# Fitting a minibinder to the helices of KCP2

How can a binder grip a surface that offers so little charge? The target is dolichyl-diphosphooligosaccharide--protein glycosyltransferase subunit KCP2 from Suessiales, and the site is mostly helical, rich in alanine and other nonpolar residues, with scattered polar groups. A partner must fit these shapes while satisfying any polar atoms it buries.

Target: MAHMAILDKCIAAMSGTTEQQVSVGCAAMTLFAGVAHLAQGLLAPSTCKATLNLAPWFMACAGLWMIGSGALFLHDELLGFPFMAASMGGAAATAALSPAKPGALFSSATLAAIAYVAYTTKSLPLTETWYIGLSAGMWVFGIFGRVLLGGSTDDEKKAV

Starting binder, 64 residues: MSIEEILEKFAEENQKIRKKAVEKAIKKLGDDDAKKFIKFHSFYTFIDKFKLKFLLYVLRKHRN

Backbone model:
Amino acid sequence: MAHMAILDKCIAAMSGTTEQQVSVGCAAMTLFAGVAHLAQGLLAPSTCKATLNLAPWFMACAGLWMIGSGALFLHDELLGFPFMAASMGGAAATAALSPAKPGALFSSATLAAIAYVAYTTKSLPLTETWYIGLSAGMWVFGIFGRVLLGGSTDDEKKAV
Amino acid sequence: MSIEEILEKFAEENQKIRKKAVEKAIKKLGDDDAKKFIKFHSFYTFIDKFKLKFLLYVLRKHRN
């Protein structure tokens, strides 16, 4: 049922405004990247350090979070946006602690694009203090989750 | 220099850094693990390219 609503939203966005395409596209890409993280953590754990400097269990757990946050955002933007913020905070921290540190900007750009679209279309209450606080807290939660829990225990940095 | 040009230049430099990281990872991994690494790395690189395209498109459209 939820995936049927998500599919309908993706189909509708293909003919919608550029703003709808960006918002839905970013959420869908977060979901698909989450599937890849989950699969990699479960099926190729030996490669997780080389790819993102993550422990395999954290790679899999982050994948589940990304799937959930992307799917939830596609279903209900109001509920999903704070979870997407956590996903993007974690992704930014992961990139910063990985071999390709400048990639942190792309994760931040994803959240900024969704927030910008939501602000200009007035689809989310991004002027309400409680919502900003919740979303920022979730973003910080994602950052600290990666920094405190996600790193590889064999933390020899061969990445430049 | 415009914001678009800065982002494109940054993306080019990031790809150079990623290419070096891929080369190092392949040397450390066994052949089977290197194949898996390349598949996942390619998918994440593909997604990052779409993220940049979306950001640039939004910036250009909003300026019009």
């Amino acid at each position: 049922m939820a995936h049927m609503a998500i599919l309908d939203k993706c189909i509708a966005a293909m003919s919608g405004t550029t703003e709808q395409q960006v918002s839905v596209g970013c959420a869908a890409m977060t979901l698909f990247a989450g599937v890849a993280h989950l699969a990699q953590g479960l099926l190729a754990p030996s490669t997780c350090k080389a790819t993102l400097n993550l422990a395999p269990w954290f790679m899999a757990c982050a994948g589940l979070w990304m799937i959930g946050s992307g799917a939830l955002f596609l279903h209900d933007e109001l509920l999903g946006f704070p979870f997407m913020a956590a996903s993007m905070g974690g992704a930014a921290a992961t990139a910063a602690l990985s071999p390709a540190k400048p990639g942190a900007l792309f994760s931040s750009a994803t959240l900024a694009a969704i927030a910008y679209v939501a602000y200009t279309t007035k689809s989310l209450p991004l002027t309400e203090t409680w919502y900003i606080g919740l979303s920022a807290g979730m973003w910080v939660f994602g950052i600290f989750g990666r920094v405190l829990l996600g790193g590889s225990t064999d933390d020899e940095k061969k990445a430049v | 220099m415009s914001i678009e040009e800065i982002l494109e230049k940054f993306a080019e430099e990031n790809q150079k850094i990623r290419k070096k990281a891929v080369e190092k990872a392949i040397k450390k991994l066994g052949d089977d693990d290197a194949k898996k690494f390349i598949k996942f790395h390619s998918f994440y690189t593909f997604i990052d390219k779409f993220k940049l395209k979306f950001l640039l498109y939004v910036l250009r459209k909003h300026r019009n």

All structures and binding outcomes here are computed, not measured. Each mutant is made from the running best and compared with it. Substitutions always belong to the binder, and the target's residues are marked as such.

## Mutant 1

Q: Asn14, in helix 1, rests on target Pro102. How would you describe the impact of p.Asn14Tyr on binding?

A: Positive, by prediction, so this becomes the running best. Tyr14 keeps target Pro102 and adds Gly103 and Phe106. A broad ring probably covers this nonpolar patch better than a short amide.

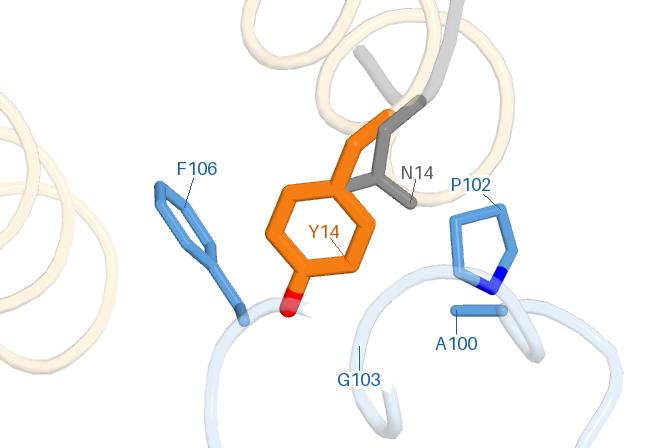
The p.Asn14Tyr site by target Pro102, Gly103 and Phe106, with the old side chain gray, the new one orange and target residues blue. The close-ups each come from a single predicted structure, whose polar contacts are dashed; the text counts only contacts that most of the models share.

## Mutant 2

Q: Leu55, in helix 2, touches target Phe106 and Ala109. Could p.Leu55Ile weaken the interaction?

A: Unlikely; predicted binding stays similar, and the substitution is set aside. Ile55 adds target Thr110, but the two isomers seem to serve about equally.

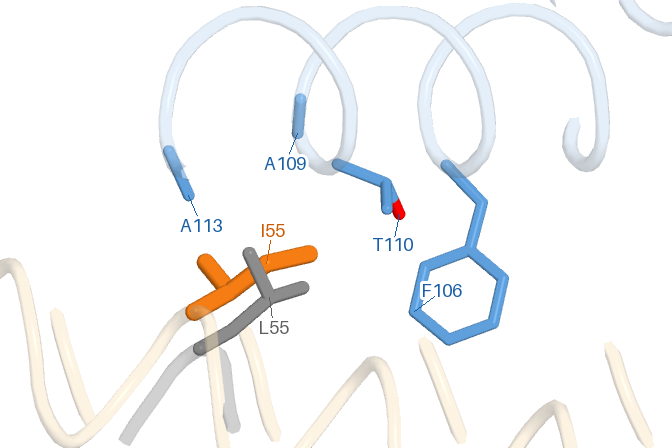
The p.Leu55Ile site by target Phe106, Ala109 and Thr110.

## Mutant 3

Q: Arg18 and Ala21, in helix 1, meet target Ala100 and Pro99 respectively, while Phe54, in helix 2, covers target Val22, Cys26 and Met29. Which direction does affinity move with p.Arg18Ser, p.Ala21Glu and p.Phe54Thr?

A: Nowhere, in the prediction, and none is kept. Ser18 has no lasting contact, Glu21 stays on target Pro99, and Thr54 grazes target Val22, Cys26 and Ala113. The large side chains may be dispensable, though opposing effects could cancel.

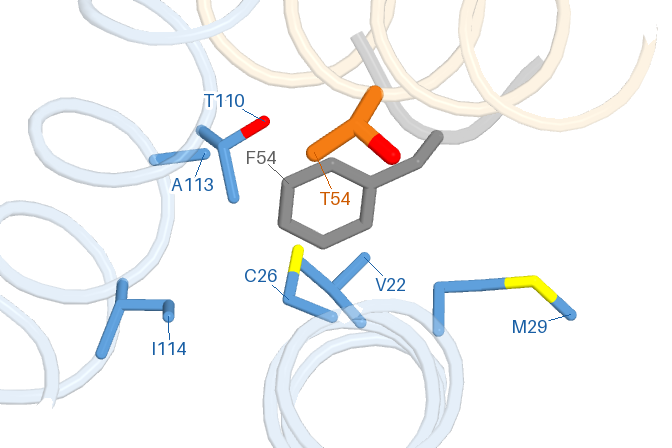
The p.Phe54Thr site by target Val22, Cys26, Met29 and Ala113.

## Mutant 4

Q: Phe54 still covers target Val22, Cys26 and Met29. Could you tell me whether p.Phe54Trp improves affinity?

A: No, predicted affinity drops, and Phe54 stays. Trp54 leaves that patch to lie against target Gln21 and hydrogen-bond to its backbone. The indole may be too bulky for the original space.

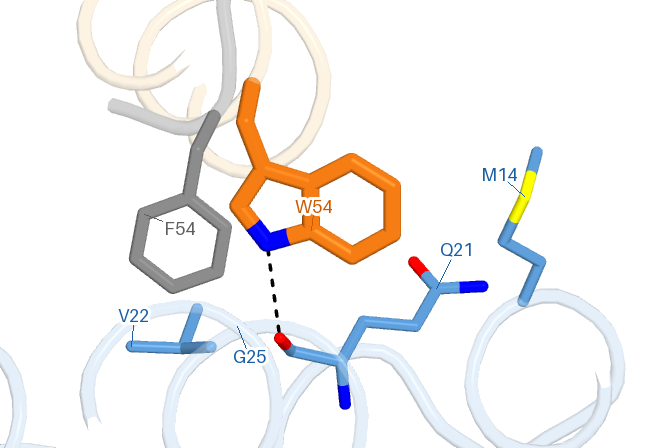
The p.Phe54Trp site by target Gln21, Val22 and Gly25, with the old binder laid onto the new pose.

## Mutant 5

Q: Tyr14 covers target Pro102, Gly103 and Phe106. Late in helix 2, Tyr57 brushes target Thr18, and Val58 meets target Ala113 and Tyr116. Rank p.Tyr14Thr, p.Tyr57His and p.Val58Met together against the running best: which binds more strongly?

A: The running best, in the model, so it stands. His57 settles on target Thr18 and Met58 adds target Val22, but Thr14 retains only target Pro102. Losing the ring at 14 is a plausible cause, though not an isolated one.

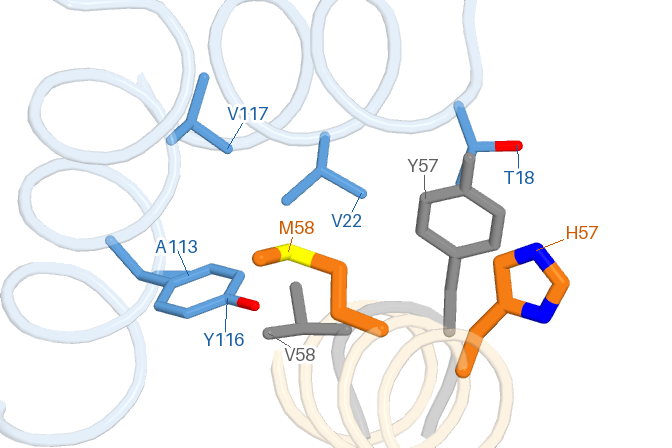
The p.Val58Met and p.Tyr57His sites by target Thr18, Val22, Ala113 and Tyr116.

## Mutant 6

Q: Asp33, early in helix 2, hydrogen-bonds to target Ser46. Tell me whether p.Asp33Leu affects binding.

A: It seems to: predicted binding weakens sharply, and Asp33 stays. The mutant has no reliable placement on the target. Leucine cannot accept the serine's hydrogen bond, which may anchor this end of the helix.

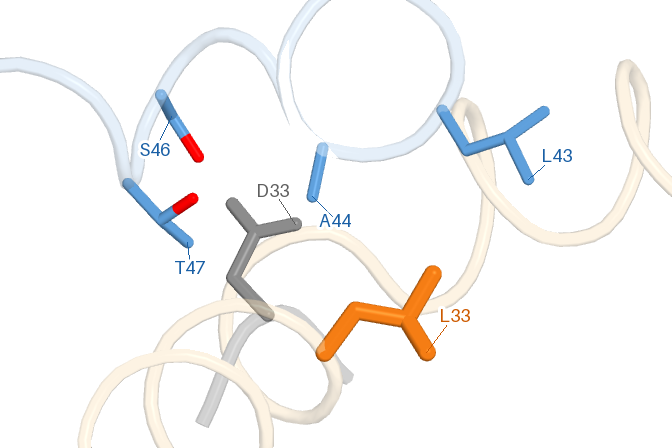
The p.Asp33Leu site by target Leu43, Ala44, Ser46 and Thr47.

## Mutant 7

Q: Tyr14 lies across target Pro102, Gly103 and Phe106. How would you describe the impact of p.Tyr14Met?

A: Negative, the prediction suggests, so Tyr14 remains. The pose is too uncertain to assign contacts. Methionine is nonpolar but flexible, which hints that the flat, rigid ring matters.

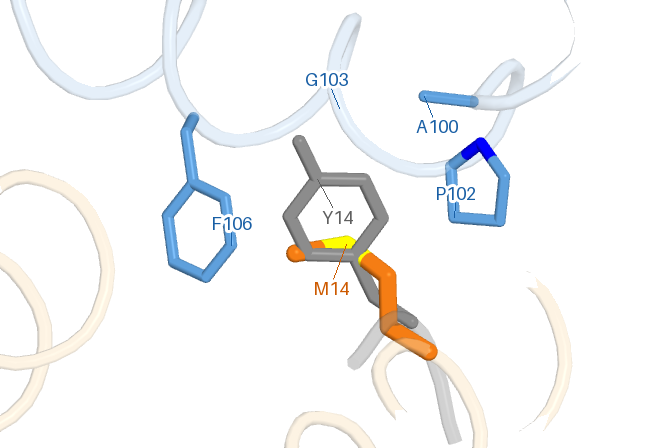
The p.Tyr14Met site by target Pro102, Gly103 and Phe106.

## Mutant 8

Q: Phe50, in helix 2, leans on target Met29. Could p.Phe50Asp weaken the interaction?

A: Yes, predicted binding falls steeply, and the mutant is discarded. No dependable pose emerges. A carboxylate beside methionine would probably shed water without gaining a polar partner.

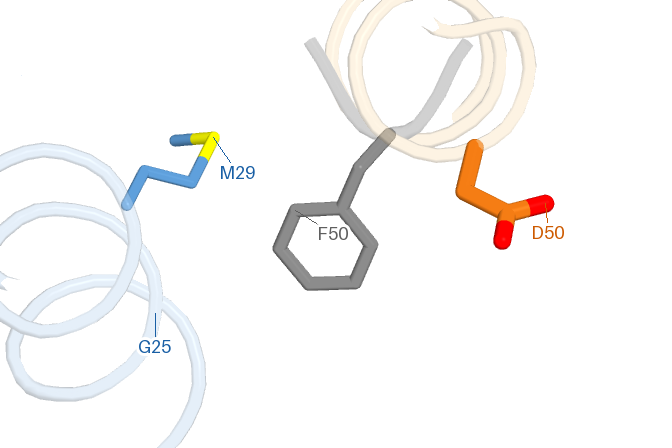
The p.Phe50Asp site by target Gly25 and Met29, with the mutant laid onto the earlier design's pose.

## Mutant 9

Q: In helix 2, Leu52 skims target Phe106, Tyr57 skims target Thr18, and Val58 meets target Ala113 and Tyr116. Which direction does affinity move with p.Leu52His, p.Tyr57Phe and p.Val58Ile?

A: Downward, as modelled, and all are dropped. The binder's placement becomes uncertain, so contacts cannot explain the loss or single out a substitution.

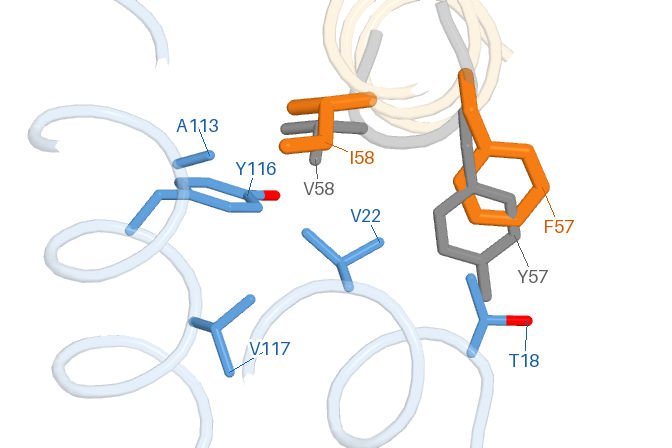
The p.Val58Ile and p.Tyr57Phe sites by target Thr18, Val22, Ala113 and Tyr116.

## Mutant 10

Q: Along helix 2, Phe43 touches target Phe32 and Ala36, Leu52 skims target Phe106, and Phe54 covers target Val22, Cys26 and Met29. Do p.Phe43Ile, p.Leu52Phe and p.Phe54Val together improve affinity?

A: Yes, predicted affinity improves, and all three enter the running best. Ile43 keeps the same partners, Phe52 sits more fully on target Phe106, and Val54 gives up only target Met29. Binder Ile47 also gains target Phe32. Redistributing bulk may seat the helix better, but the credit belongs to the group.

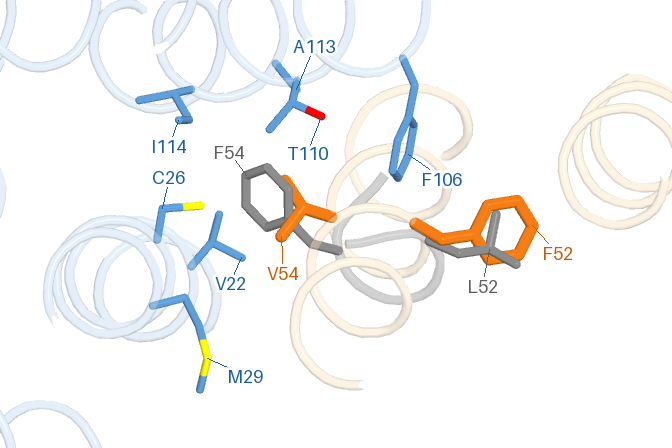
The p.Phe54Val and p.Leu52Phe sites by target Val22, Cys26, Met29 and Phe106.

## Mutant 11

Q: Asp31, at the start of helix 2, has no lasting target contact. Rank p.Asp31Gly against the running best: which binds more strongly?

A: The running best is predicted to, and it stands. Gly31 makes no steady contact either, yet binder Lys36 and Tyr44 lose hydrogen bonds to the backbone of target Leu43 and Ala36, respectively. Glycine may loosen the helix.

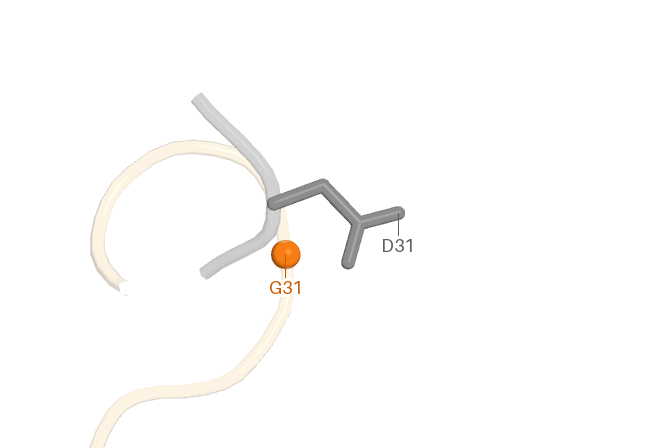
The p.Asp31Gly site, with no target residue near enough to draw.

## Mutant 12

Q: Leu55 touches target Phe106 and Ala109. Tell me whether p.Leu55Ile affects binding in this newer background.

A: It doesn't appear to in the model, so Leu55 stays. Ile55 again reaches target Thr110, perhaps offset by binder Phe10 and Ala25 losing target Phe106 and Ala50, respectively.

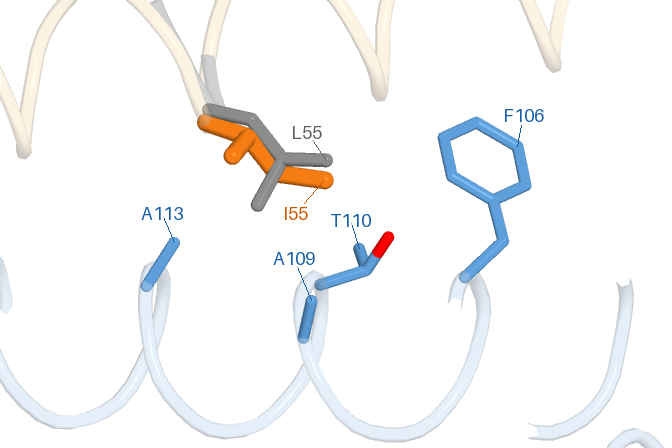
The p.Leu55Ile site by target Phe106, Ala109 and Thr110.

## Mutant 13

Q: Ala21 touches target Pro99, and Lys51, in helix 2, lies along target Phe106 and Thr110. How would you describe the impact of p.Ala21Ile with p.Lys51Gly?

A: Negative, by prediction, and neither is kept. Ile21 adds target Ala100, while Gly51 hardly reaches target Phe106. Removing lysine's hydrocarbon stem and putting glycine mid-helix could outweigh any gain, though the effects are not separated.

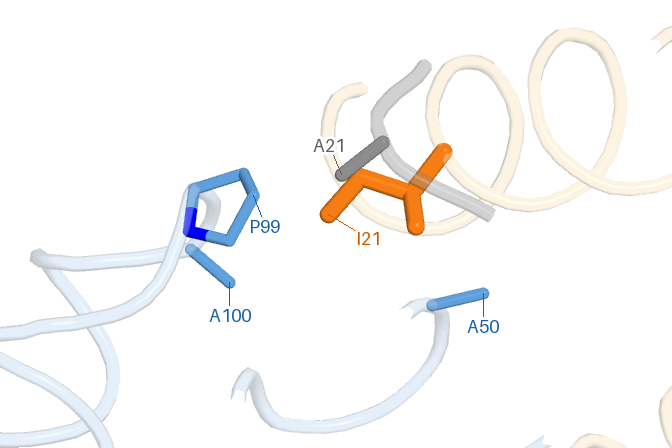
The p.Ala21Ile site by target Ala50, Pro99 and Ala100.

## Mutant 14

Q: Ile47, midway along helix 2, meets target Phe32 and Ala33. Could p.Ile47Leu weaken the interaction?

A: Yes, the model suggests so, and Ile47 remains. Leu47 adds target Met29, but binder Tyr44 loses its bond to the target Ala36 backbone, and binder Lys51 and Leu55 slip off target Thr110 and Phe106, respectively. The altered branching may nudge the helix in this background.

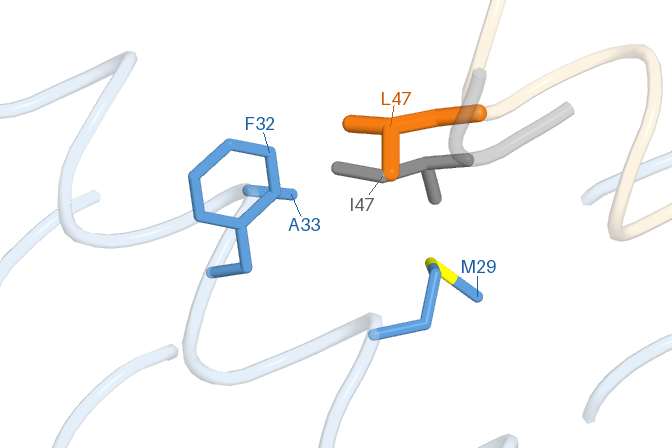
The p.Ile47Leu site by target Met29, Phe32 and Ala33.

## Mutant 15

Q: Phe37, in helix 2, rests on target Thr47 and Thr51. Which direction does affinity move with p.Phe37Leu?

A: Upward, as predicted, giving a new running best. Leu37 keeps both threonines, and binder Phe46 gains target Phe32. A smaller side chain may let the helix settle, though the contacts reveal little.

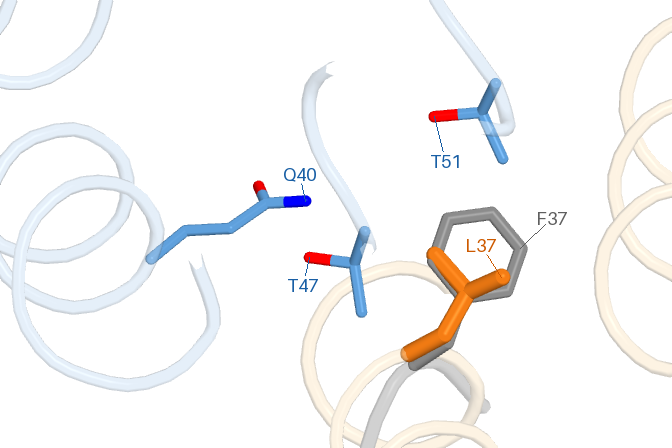
The p.Phe37Leu site by target Gln40, Thr47 and Thr51.

## Mutant 16

Q: Leu29, in the loop between the binder's helices, touches target Ser46 and Ala50. Could you tell me whether p.Leu29Arg improves affinity?

A: No, computed affinity drops, and Leu29 stays. Arg29 only grazes those residues, and binder Tyr44 loses its bond to the target Ala36 backbone. A long, charged side chain probably fits this small, uncharged patch poorly.

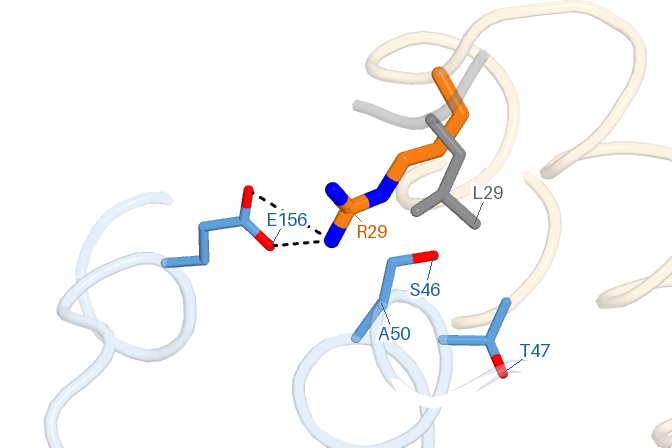
The p.Leu29Arg site by target Ser46, Thr47, Ala50 and Glu156.

## Mutant 17

Q: Ala21 touches target Pro99, and Leu55 touches target Phe106 and Ala109. Rank p.Ala21Ile with p.Leu55Ile against the running best: which binds more strongly?

A: The mutant appears stronger in the model, and both substitutions are kept. Ile21 spans target Thr51, Pro99 and Ala100, while Ile55 adds target Thr110. Since Ile55 alone was neutral earlier, Ile21 is the likelier contributor, with Gly51 perhaps masking it in mutant 13. Neither is tested alone in this background.

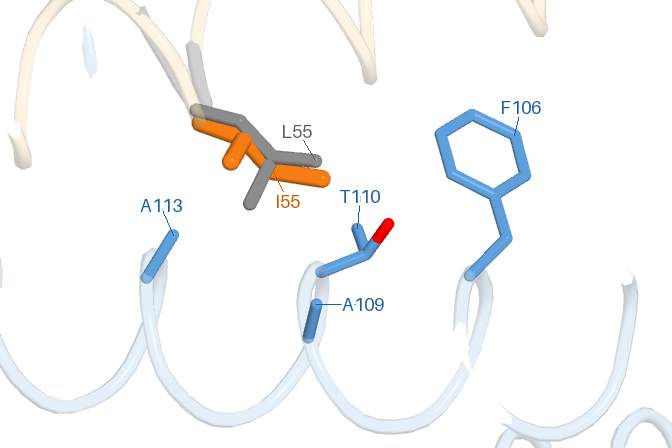
The p.Leu55Ile site by target Phe106, Ala109 and Thr110.

## Mutant 18

Q: Ile47 now meets target Met29, Phe32 and Ala33. Tell me whether p.Ile47Leu affects binding here.

A: It doesn't appear to, by prediction, and Ile47 is retained. Leu47 has the same partners, and contacts elsewhere hold. The contrast with mutant 14 suggests that this swap's cost depends on the surrounding packing.

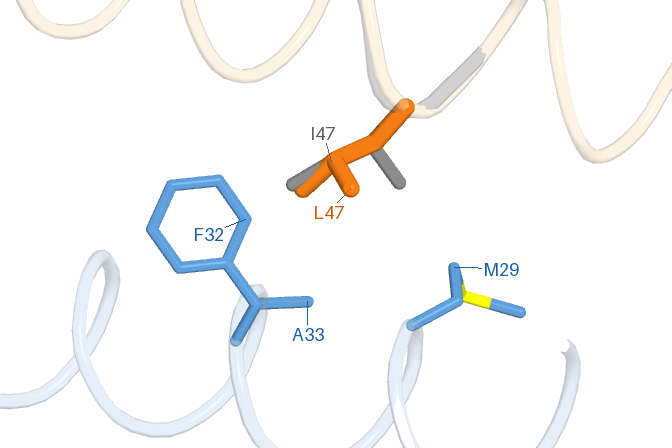
The p.Ile47Leu site by target Met29, Phe32 and Ala33.

## Mutant 19

Q: In helix 2, Lys36 touches target Ala44 and hydrogen-bonds to the target Leu43 backbone, while Phe40 covers target Ala36, Ala39 and Gln40. How would you describe the impact of p.Lys36Leu with p.Phe40Gln?

A: Negative, as modelled, and both are rejected. Leu36 keeps target Ala44 but loses the hydrogen bond, and the binder's new Gln40 touches only target Gln40. Either the missing bond or the uncovered alanines could be responsible.

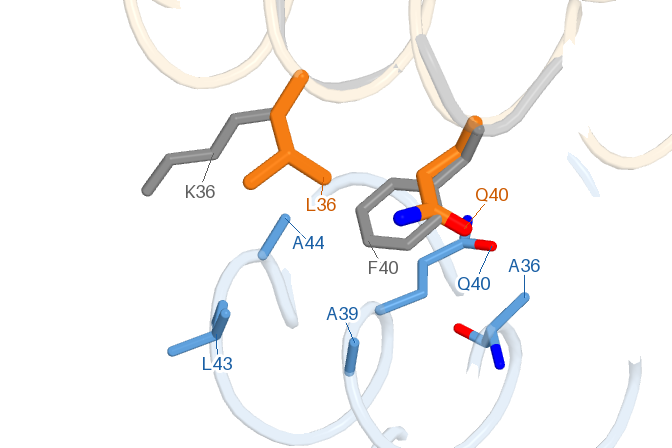
The p.Phe40Gln and p.Lys36Leu sites by target Ala36, Ala39, Gln40, Leu43 and Ala44.

## What this target wants

The overall best is mutant 17, carrying p.Asn14Tyr, p.Ala21Ile, p.Phe37Leu, p.Phe43Ile, p.Leu52Phe, p.Phe54Val and p.Leu55Ile. It is predicted to bind far better than the starting design, with a confidently modelled interface.

Final binder: MSIEEILEKFAEEYQKIRKKIVEKAIKKLGDDDAKKLIKFHSIYTFIDKFKFKVILYVLRKHRN

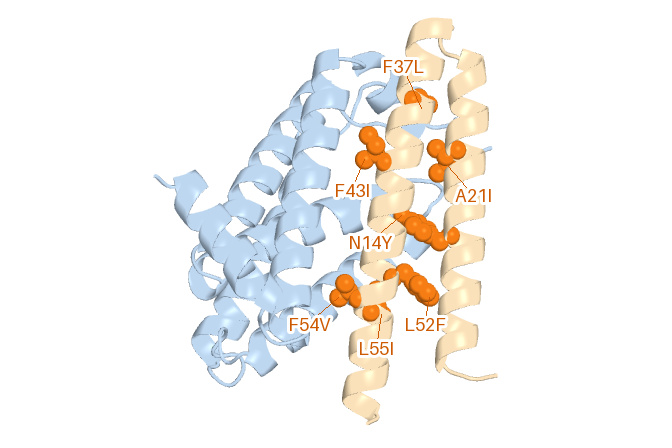
The final complex, with the target pale blue, the binder pale orange and side chains that differ from the start as orange spheres.

The predictions favor nonpolar side chains sized to their patches. Helix 1 does best with an aromatic ring at 14, over target Pro102, Gly103 and Phe106, and probably isoleucine at 21, by target Pro99. The loop prefers leucine to arginine at 29. Helix 2 favors leucine at 37 and keeps Phe50 on target Met29, with Ile47 beside it. Ile43, Phe52 and Val54 are supported as a group, while 55 accepts leucine or isoleucine.

Among polar contacts, the predictions most clearly favor keeping Asp33 bonded to target Ser46. Lys36 and Phe40 look worth preserving as a pair. The final model also has Tyr44 hydrogen-bonding to target Gln40 and the backbone of target Ala36 and His37, and Tyr57 and Lys61 engaging target Glu19, though no mutant isolates these interactions.

Above all, the predictions argue against aspartate at 50 and leucine at 33. They also disfavor tryptophan at 54, methionine at 14 and glycine in helix 2, at 31 and probably at 51.